Side-chain substitutions in a nanobody against a bacterial nucleotidyl transferase domain

The target is a bacterial polymerase nucleotidyl transferase domain-containing protein, possibly one domain of it, with this sequence: MKYIPIITKILKDYGVKEAAVFGSVARGEAKVGSDLDLLVTIPVGMGYLQYGGMKIELEEKLGVKVDLTEKNHIKPLLRSYIMQDLVHLSL

The starting nanobody, numbered sequentially rather than by an antibody scheme, is: DVQLVESGGGLVQPGGSLRLSCAASESIFKDSAMAWYRQGPGEQRELVAVITSSGTPLYADSVKGRFTISRDNAKNMVYLLMSNLRPEDTAVYYCNRNEQKPWGQGTQVTVSS

Co-folded model of the target and the binder:
Amino acid sequence: MKYIPIITKILKDYGVKEAAVFGSVARGEAKVGSDLDLLVTIPVGMGYLQYGGMKIELEEKLGVKVDLTEKNHIKPLLRSYIMQDLVHLSL
Amino acid sequence: DVQLVESGGGLVQPGGSLRLSCAASESIFKDSAMAWYRQGPGEQRELVAVITSSGTPLYADSVKGRFTISRDNAKNMVYLLMSNLRPEDTAVYYCNRNEQKPWGQGTQVTVSS
């Protein structure tokens, strides 16, 4: 995945310490225009505005829609889908 | 370290306008989102506006429609145009990149009749 350095820089700038890619990008099945699915642990003290800014910054730098999933708010029905394909980021 | 200097604050009447400026080192500024924060008397510092590296603004609900964040990447400047100011906007205003230390000295905005 060619965007990992860009993703990593942005997440570090926002103080994210733990994150992974999942979904079609993690499985190597992504096509042009595919969403980027990220699992993130939200830093203590990050508010909604900063979270929204992080999402937009990712989308603008990568040119794709970004879906952020907070690790502690994974819906039970989706847990195994998310967890089976994680590509952990070095943060 | 990025050096951040805020300016443009002052005393204004309710309904008035001010433009705040933030000067930053050029090496980091153009690639990063930047933000304005404020801290009122006895309050925690709160984020009021964000601007992405490409210029997309986001605003806290309390200032949406009254404040405009902008940036001039060639000059390494971020601005906050504040219109229709209210007494509750009284605070020290800071610019920053994602709450990274050190903070600048800030610039005082006082809205008083």

All structures and binding changes described here are computational predictions, not experimental observations.

The first variant combines D31L in the nanobody's CDR1, S53T in CDR2 and N98S in CDR3. It scores below its parent, the starting design. The substitutions remove a negative charge, add a β-branch and shorten a polar side chain. Neither molecule is placed reliably on the target, so the loss cannot be traced to a contact.

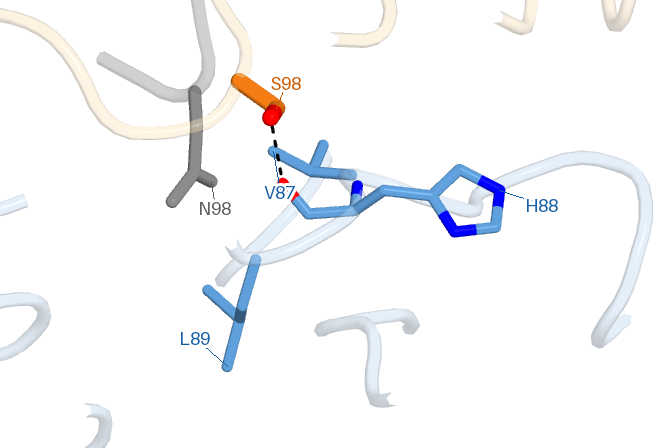
N98S near target V87, H88 and L89, with the old binder laid onto the new pose, the old side chain gray, the new one orange and target residues blue. These views use one predicted model apiece and draw its polar contacts as dashes; only those that persist from model to model count as bonds in the text.

With T52F and T56F, both in CDR2, computed binding goes down. Two small hydroxyl-bearing residues become aromatic, gaining nonpolar surface at the expense of side-chain hydrogen bonding. The binding mode remains uncertain, and the starting design stays the parent.

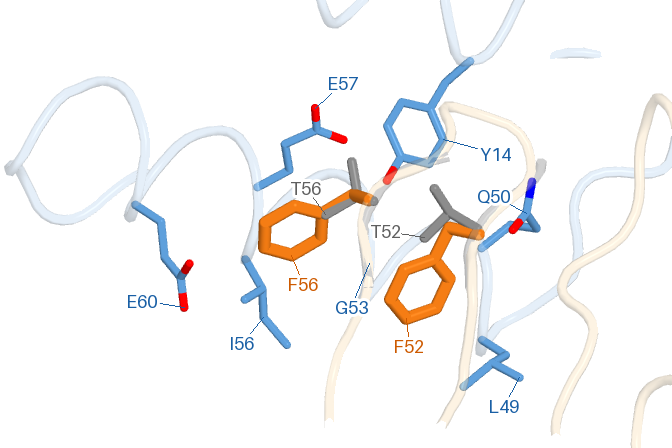
T52F and T56F near target residues including I56, E57 and E60, with the old binder laid onto the new pose.

The CDR2 pair S53F and L58T is inferior by the score. A large ring replaces a serine, while a leucine gives way to a shorter, more polar residue. Without a trustworthy orientation, the two effects cannot be told apart.

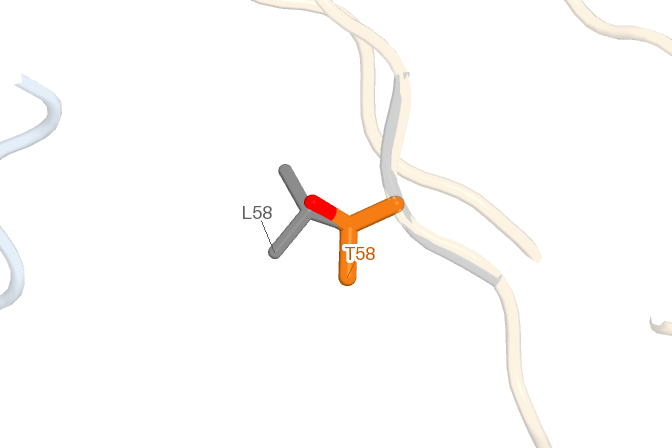
L58T, with the old binder laid onto the new pose and no target residue close enough to draw.

For V50Y and S53R in CDR2, together with Q100F in CDR3, predicted binding is reduced. All three side chains grow, and one acquires a positive charge, but the added reach produces no well-defined interface.

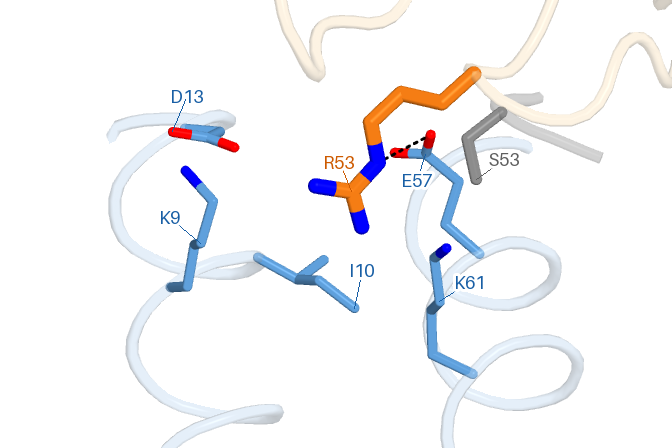
S53R with target K9, I10, D13, E57 and K61.

A33R in CDR1, paired with L58V in CDR2, scores below the parent. A methyl group becomes a long cationic chain, and the leucine loses a carbon. The model again fails to settle on a placement, leaving the cause open.

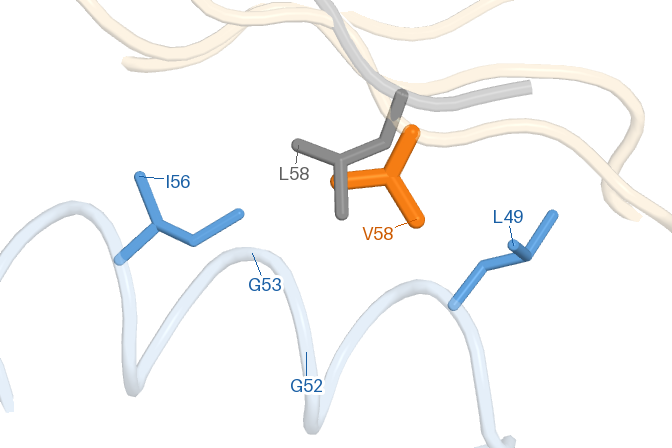
L58V with target L49, G52, G53 and I56.

Computed binding goes down when CDR2 takes S53E, S54H and L58R. The loop gains two opposite charges and an imidazole. Such groups generally need well-placed partners to repay the cost of leaving water, and none can be identified with confidence here.

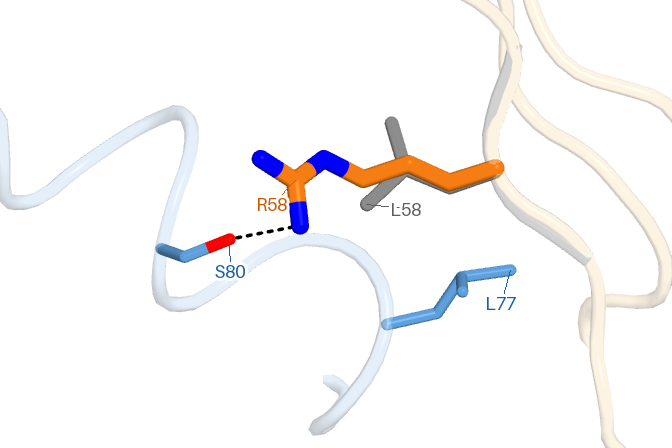
L58R near target L77 and S80, with the old binder laid onto the new pose.

S53T and L58N, also in CDR2, leave predicted binding reduced. The first adds only a methyl group, whereas the second exchanges a hydrocarbon for an amide of similar size. There are no dependable contacts to account for the decline.

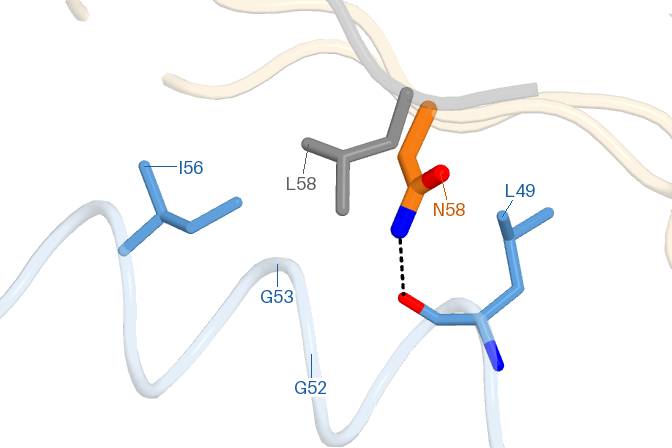
L58N with target L49, G52, G53 and I56.

The variant carrying V50A and T52V in CDR2 is inferior by the score. Position 50 loses bulk, and position 52 keeps its shape but loses its hydroxyl. How either would meet the target is still unresolved.

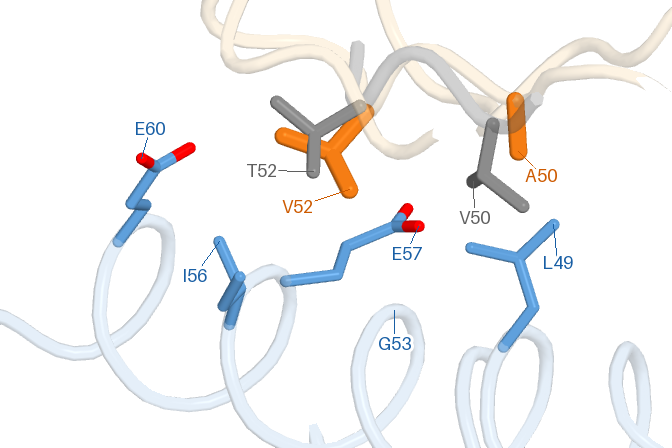
T52V and V50A with target L49, G53, I56, E57 and E60.

S54T and L58I in CDR2, combined with N98S in CDR3, score below the parent. These are mild changes of branching and length, and they leave the docking as uncertain as before. None of the substitutions tried so far is carried forward.

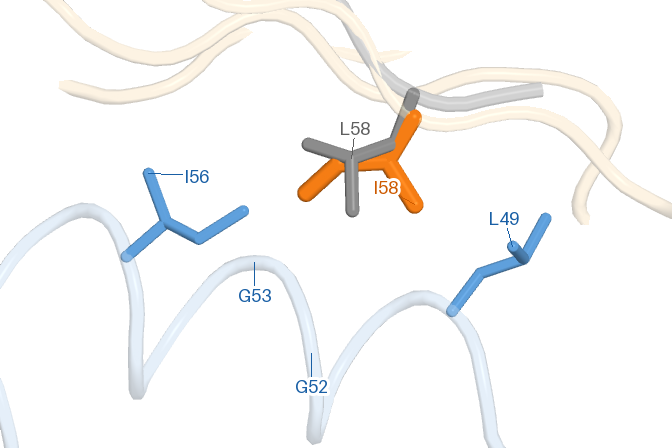
L58I with target L49, G52, G53 and I56.

With S32Y in CDR1 and S54K in CDR2, computed binding goes up sharply. The parent has no reliable binding mode, but this variant does. Nanobody Y32 lies against target K9 and D13, and nanobody K54 rests on target E60, all three target residues belonging to helices. A tyrosine offers a broad face to the aliphatic part of a lysine while remaining compatible with polar surroundings, and the new lysine brings a positive charge toward a glutamate. The two may steady the nanobody at separate points, although their individual shares are unknown. This variant becomes the parent.

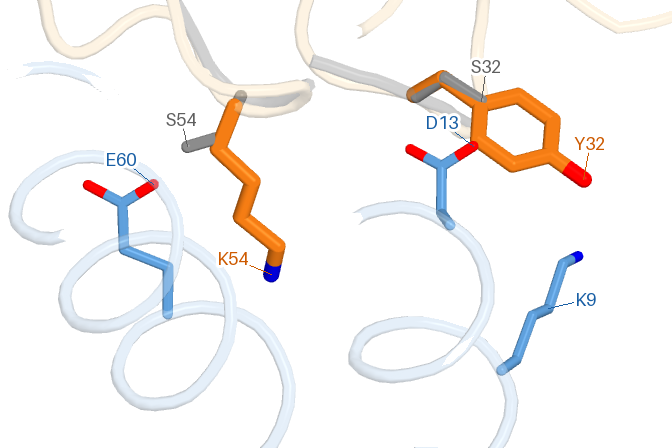
S32Y and S54K with target K9, D13 and E60.

When A33Y in CDR1, T52H in CDR2 and N98Y in CDR3 are added, predicted binding is greatly reduced. In the parent, A33 only grazes target Y14 and E57. Nanobody T52 packs against target I56 and E57 and hydrogen-bonds to E60, while nanobody N98 hydrogen-bonds to both the side chain and backbone of target D13 and lies against Y14. The variant has no dependable placement. Three rings probably crowd a region suited to small residues and disturb its short polar links, though no single substitution can be blamed. The parent is retained.

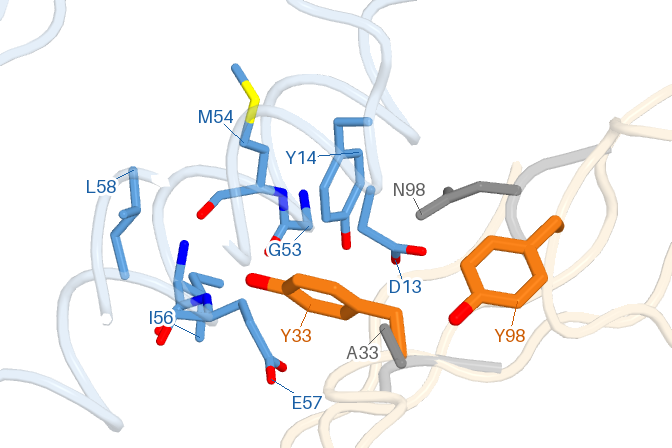
N98Y and A33Y with target residues including D13, Y14 and E57, the variant laid onto the earlier design's pose.

V50I in CDR2, with Q100R and K101L in CDR3, scores above the parent. Nanobody V50 touches target L49, and the longer isoleucine reaches Q50 as well, plausibly filling out the packing against this helix. At position 100, glutamine's hydrogen bond to target D13 gives way to packing by arginine. The charges are complementary, although no salt bridge is modelled between them. Neither lysine nor leucine at 101 keeps a lasting contact with the target, so the contacts do not explain any part it plays. The gain belongs to the three together, and all pass into the new parent.

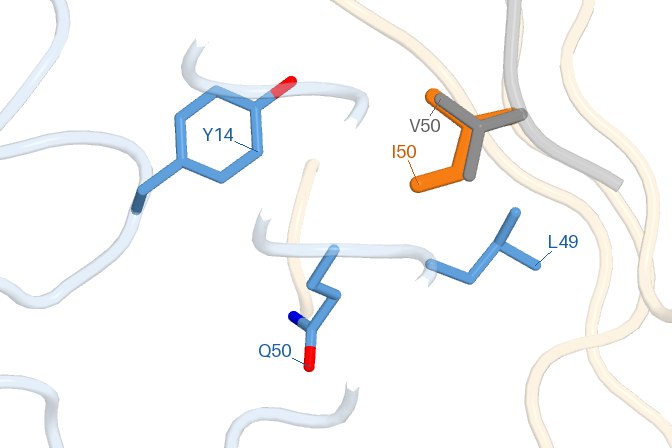
V50I with target Y14, L49 and Q50.

Computed binding goes down steeply with K54D in CDR2 and R100N in CDR3. In the parent, K54 packs against target E60 and hydrogen-bonds to its backbone, and R100 rests on target D13. Both replacements are shorter, both remove a positive charge, and the binding mode becomes uncertain. Aspartate would also bring a negative charge toward E60, making repulsion a reasonable inference. Neither substitution is kept.

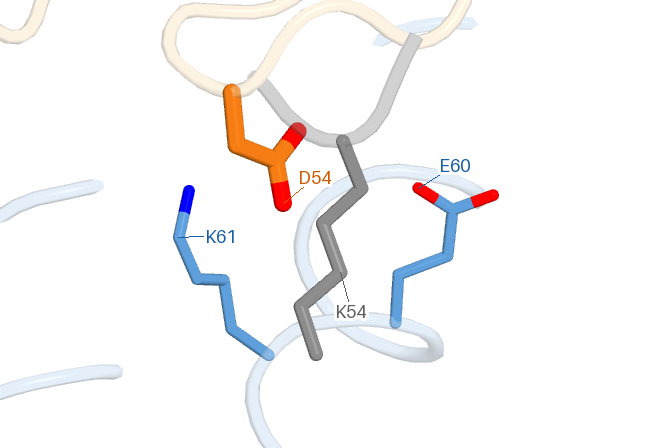
K54D with target E60 and K61.

The CDR2 pair T52Y and K54H is far inferior by the score. The parent engages target E60 through both positions, with T52 also packing on target I56, whereas the variant cannot be placed with confidence. Tyrosine carries its hydroxyl much farther from the backbone than threonine does, and histidine lacks lysine's flexible reach and is mostly uncharged at neutral pH. The pair probably undoes the fit around E60, and the parent stands.

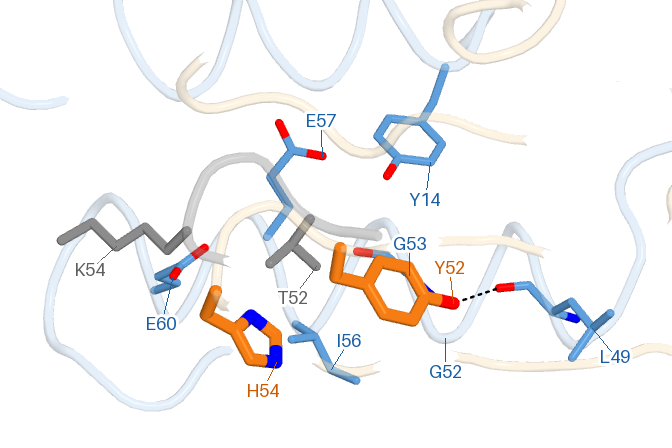
T52Y and K54H with target residues including I56, E57 and E60.

A33N in CDR1, T56I in CDR2 and R100M in CDR3 together score far below the parent. Nanobody T56 ordinarily packs against target I56 and hydrogen-bonds to E60, and isoleucine has no hydroxyl for the second role. Asparagine adds polar bulk where alanine just brushes target Y14 and E57, and methionine removes the positive charge beside target D13. Any of these could contribute, but the variant has no reliable orientation in which to check. It is set aside.

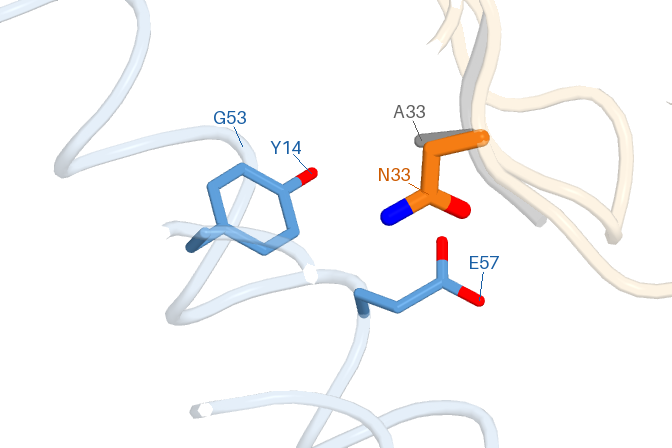
A33N with target Y14, G53 and E57, the variant laid onto the earlier design's pose.

With K54S in CDR2 and R100D in CDR3, predicted binding is greatly reduced. The nanobody still has a defined position, but S54 merely skims target E60 and K61, losing lysine's backbone hydrogen bond, and D100 holds no stable contact. Unchanged residues are affected too. Nanobody R97 stops packing on target D13, and nanobody D31 loses its salt bridge with target K9 and its backbone hydrogen bond to K61, gaining a backbone hydrogen bond to K9 instead. Shorter reach at 54 and a like charge near D13 may together shift the loops. The parent is kept.

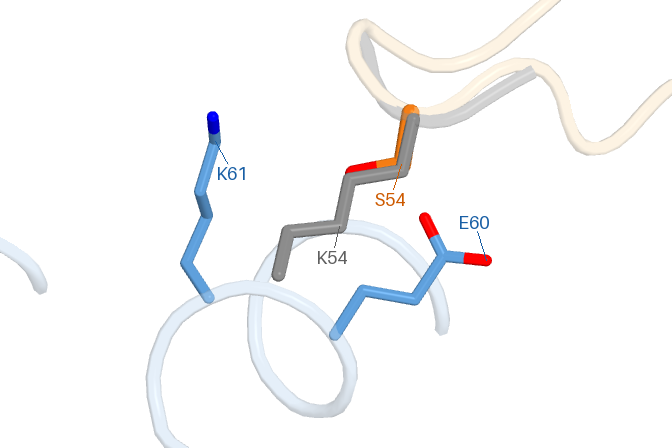
K54S with target E60 and K61.

The best design overall carries S32Y, V50I, S54K, Q100R and K101L. It scores far above the start and has a confidently predicted interface. Its sequence is: DVQLVESGGGLVQPGGSLRLSCAASESIFKDYAMAWYRQGPGEQRELVAIITSKGTPLYADSVKGRFTISRDNAKNMVYLLMSNLRPEDTAVYYCNRNERLPWGQGTQVTVSS

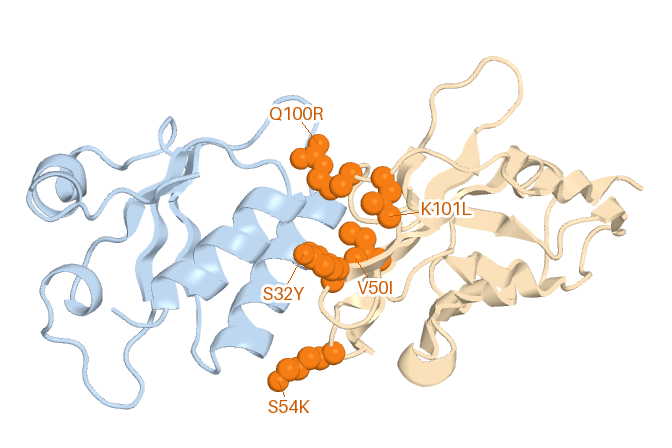
The whole final complex, with the target pale blue, the nanobody pale orange and the side chains that differ from the start as orange spheres.

The predictions favor a binder that meets two polar patches and one largely nonpolar stretch on this target's helices. Around target K9, D13 and Y14, the nanobody supplies an acid at 31 to pair with K9, a tyrosine at 32 for packing, an arginine at 97 to pair with D13, and an asparagine at 98 to hydrogen-bond to D13. Position 100 also meets D13, with arginine in the best design, although glutamine supports a defined interface too.

Around target E57, E60 and K61, the favored arrangement is small hydroxyl residues beside one long cation. Nanobody T52 and T56 hydrogen-bond to E60 while packing on target I56, S53 hydrogen-bonds to E57 and K61, and K54 reaches the backbone of E60. The nonpolar stretch suits aliphatic side chains. Nanobody I50 and framework L47 cover target L49 and Q50, and nanobody L58 lies across target L49, G52, G53 and I56, where the glycines allow a close approach. Framework D61 adds a hydrogen bond to target Y48.

The predictions disfavor enlarging nanobody position 33, placing rings at 52 or 98, removing the hydroxyl at 52 or 56, replacing L58, and shortening or acidifying 54 and 100. Every substitution was made in company, and those at 58 were all tried before the interface was defined, so these preferences are inferences from combinations.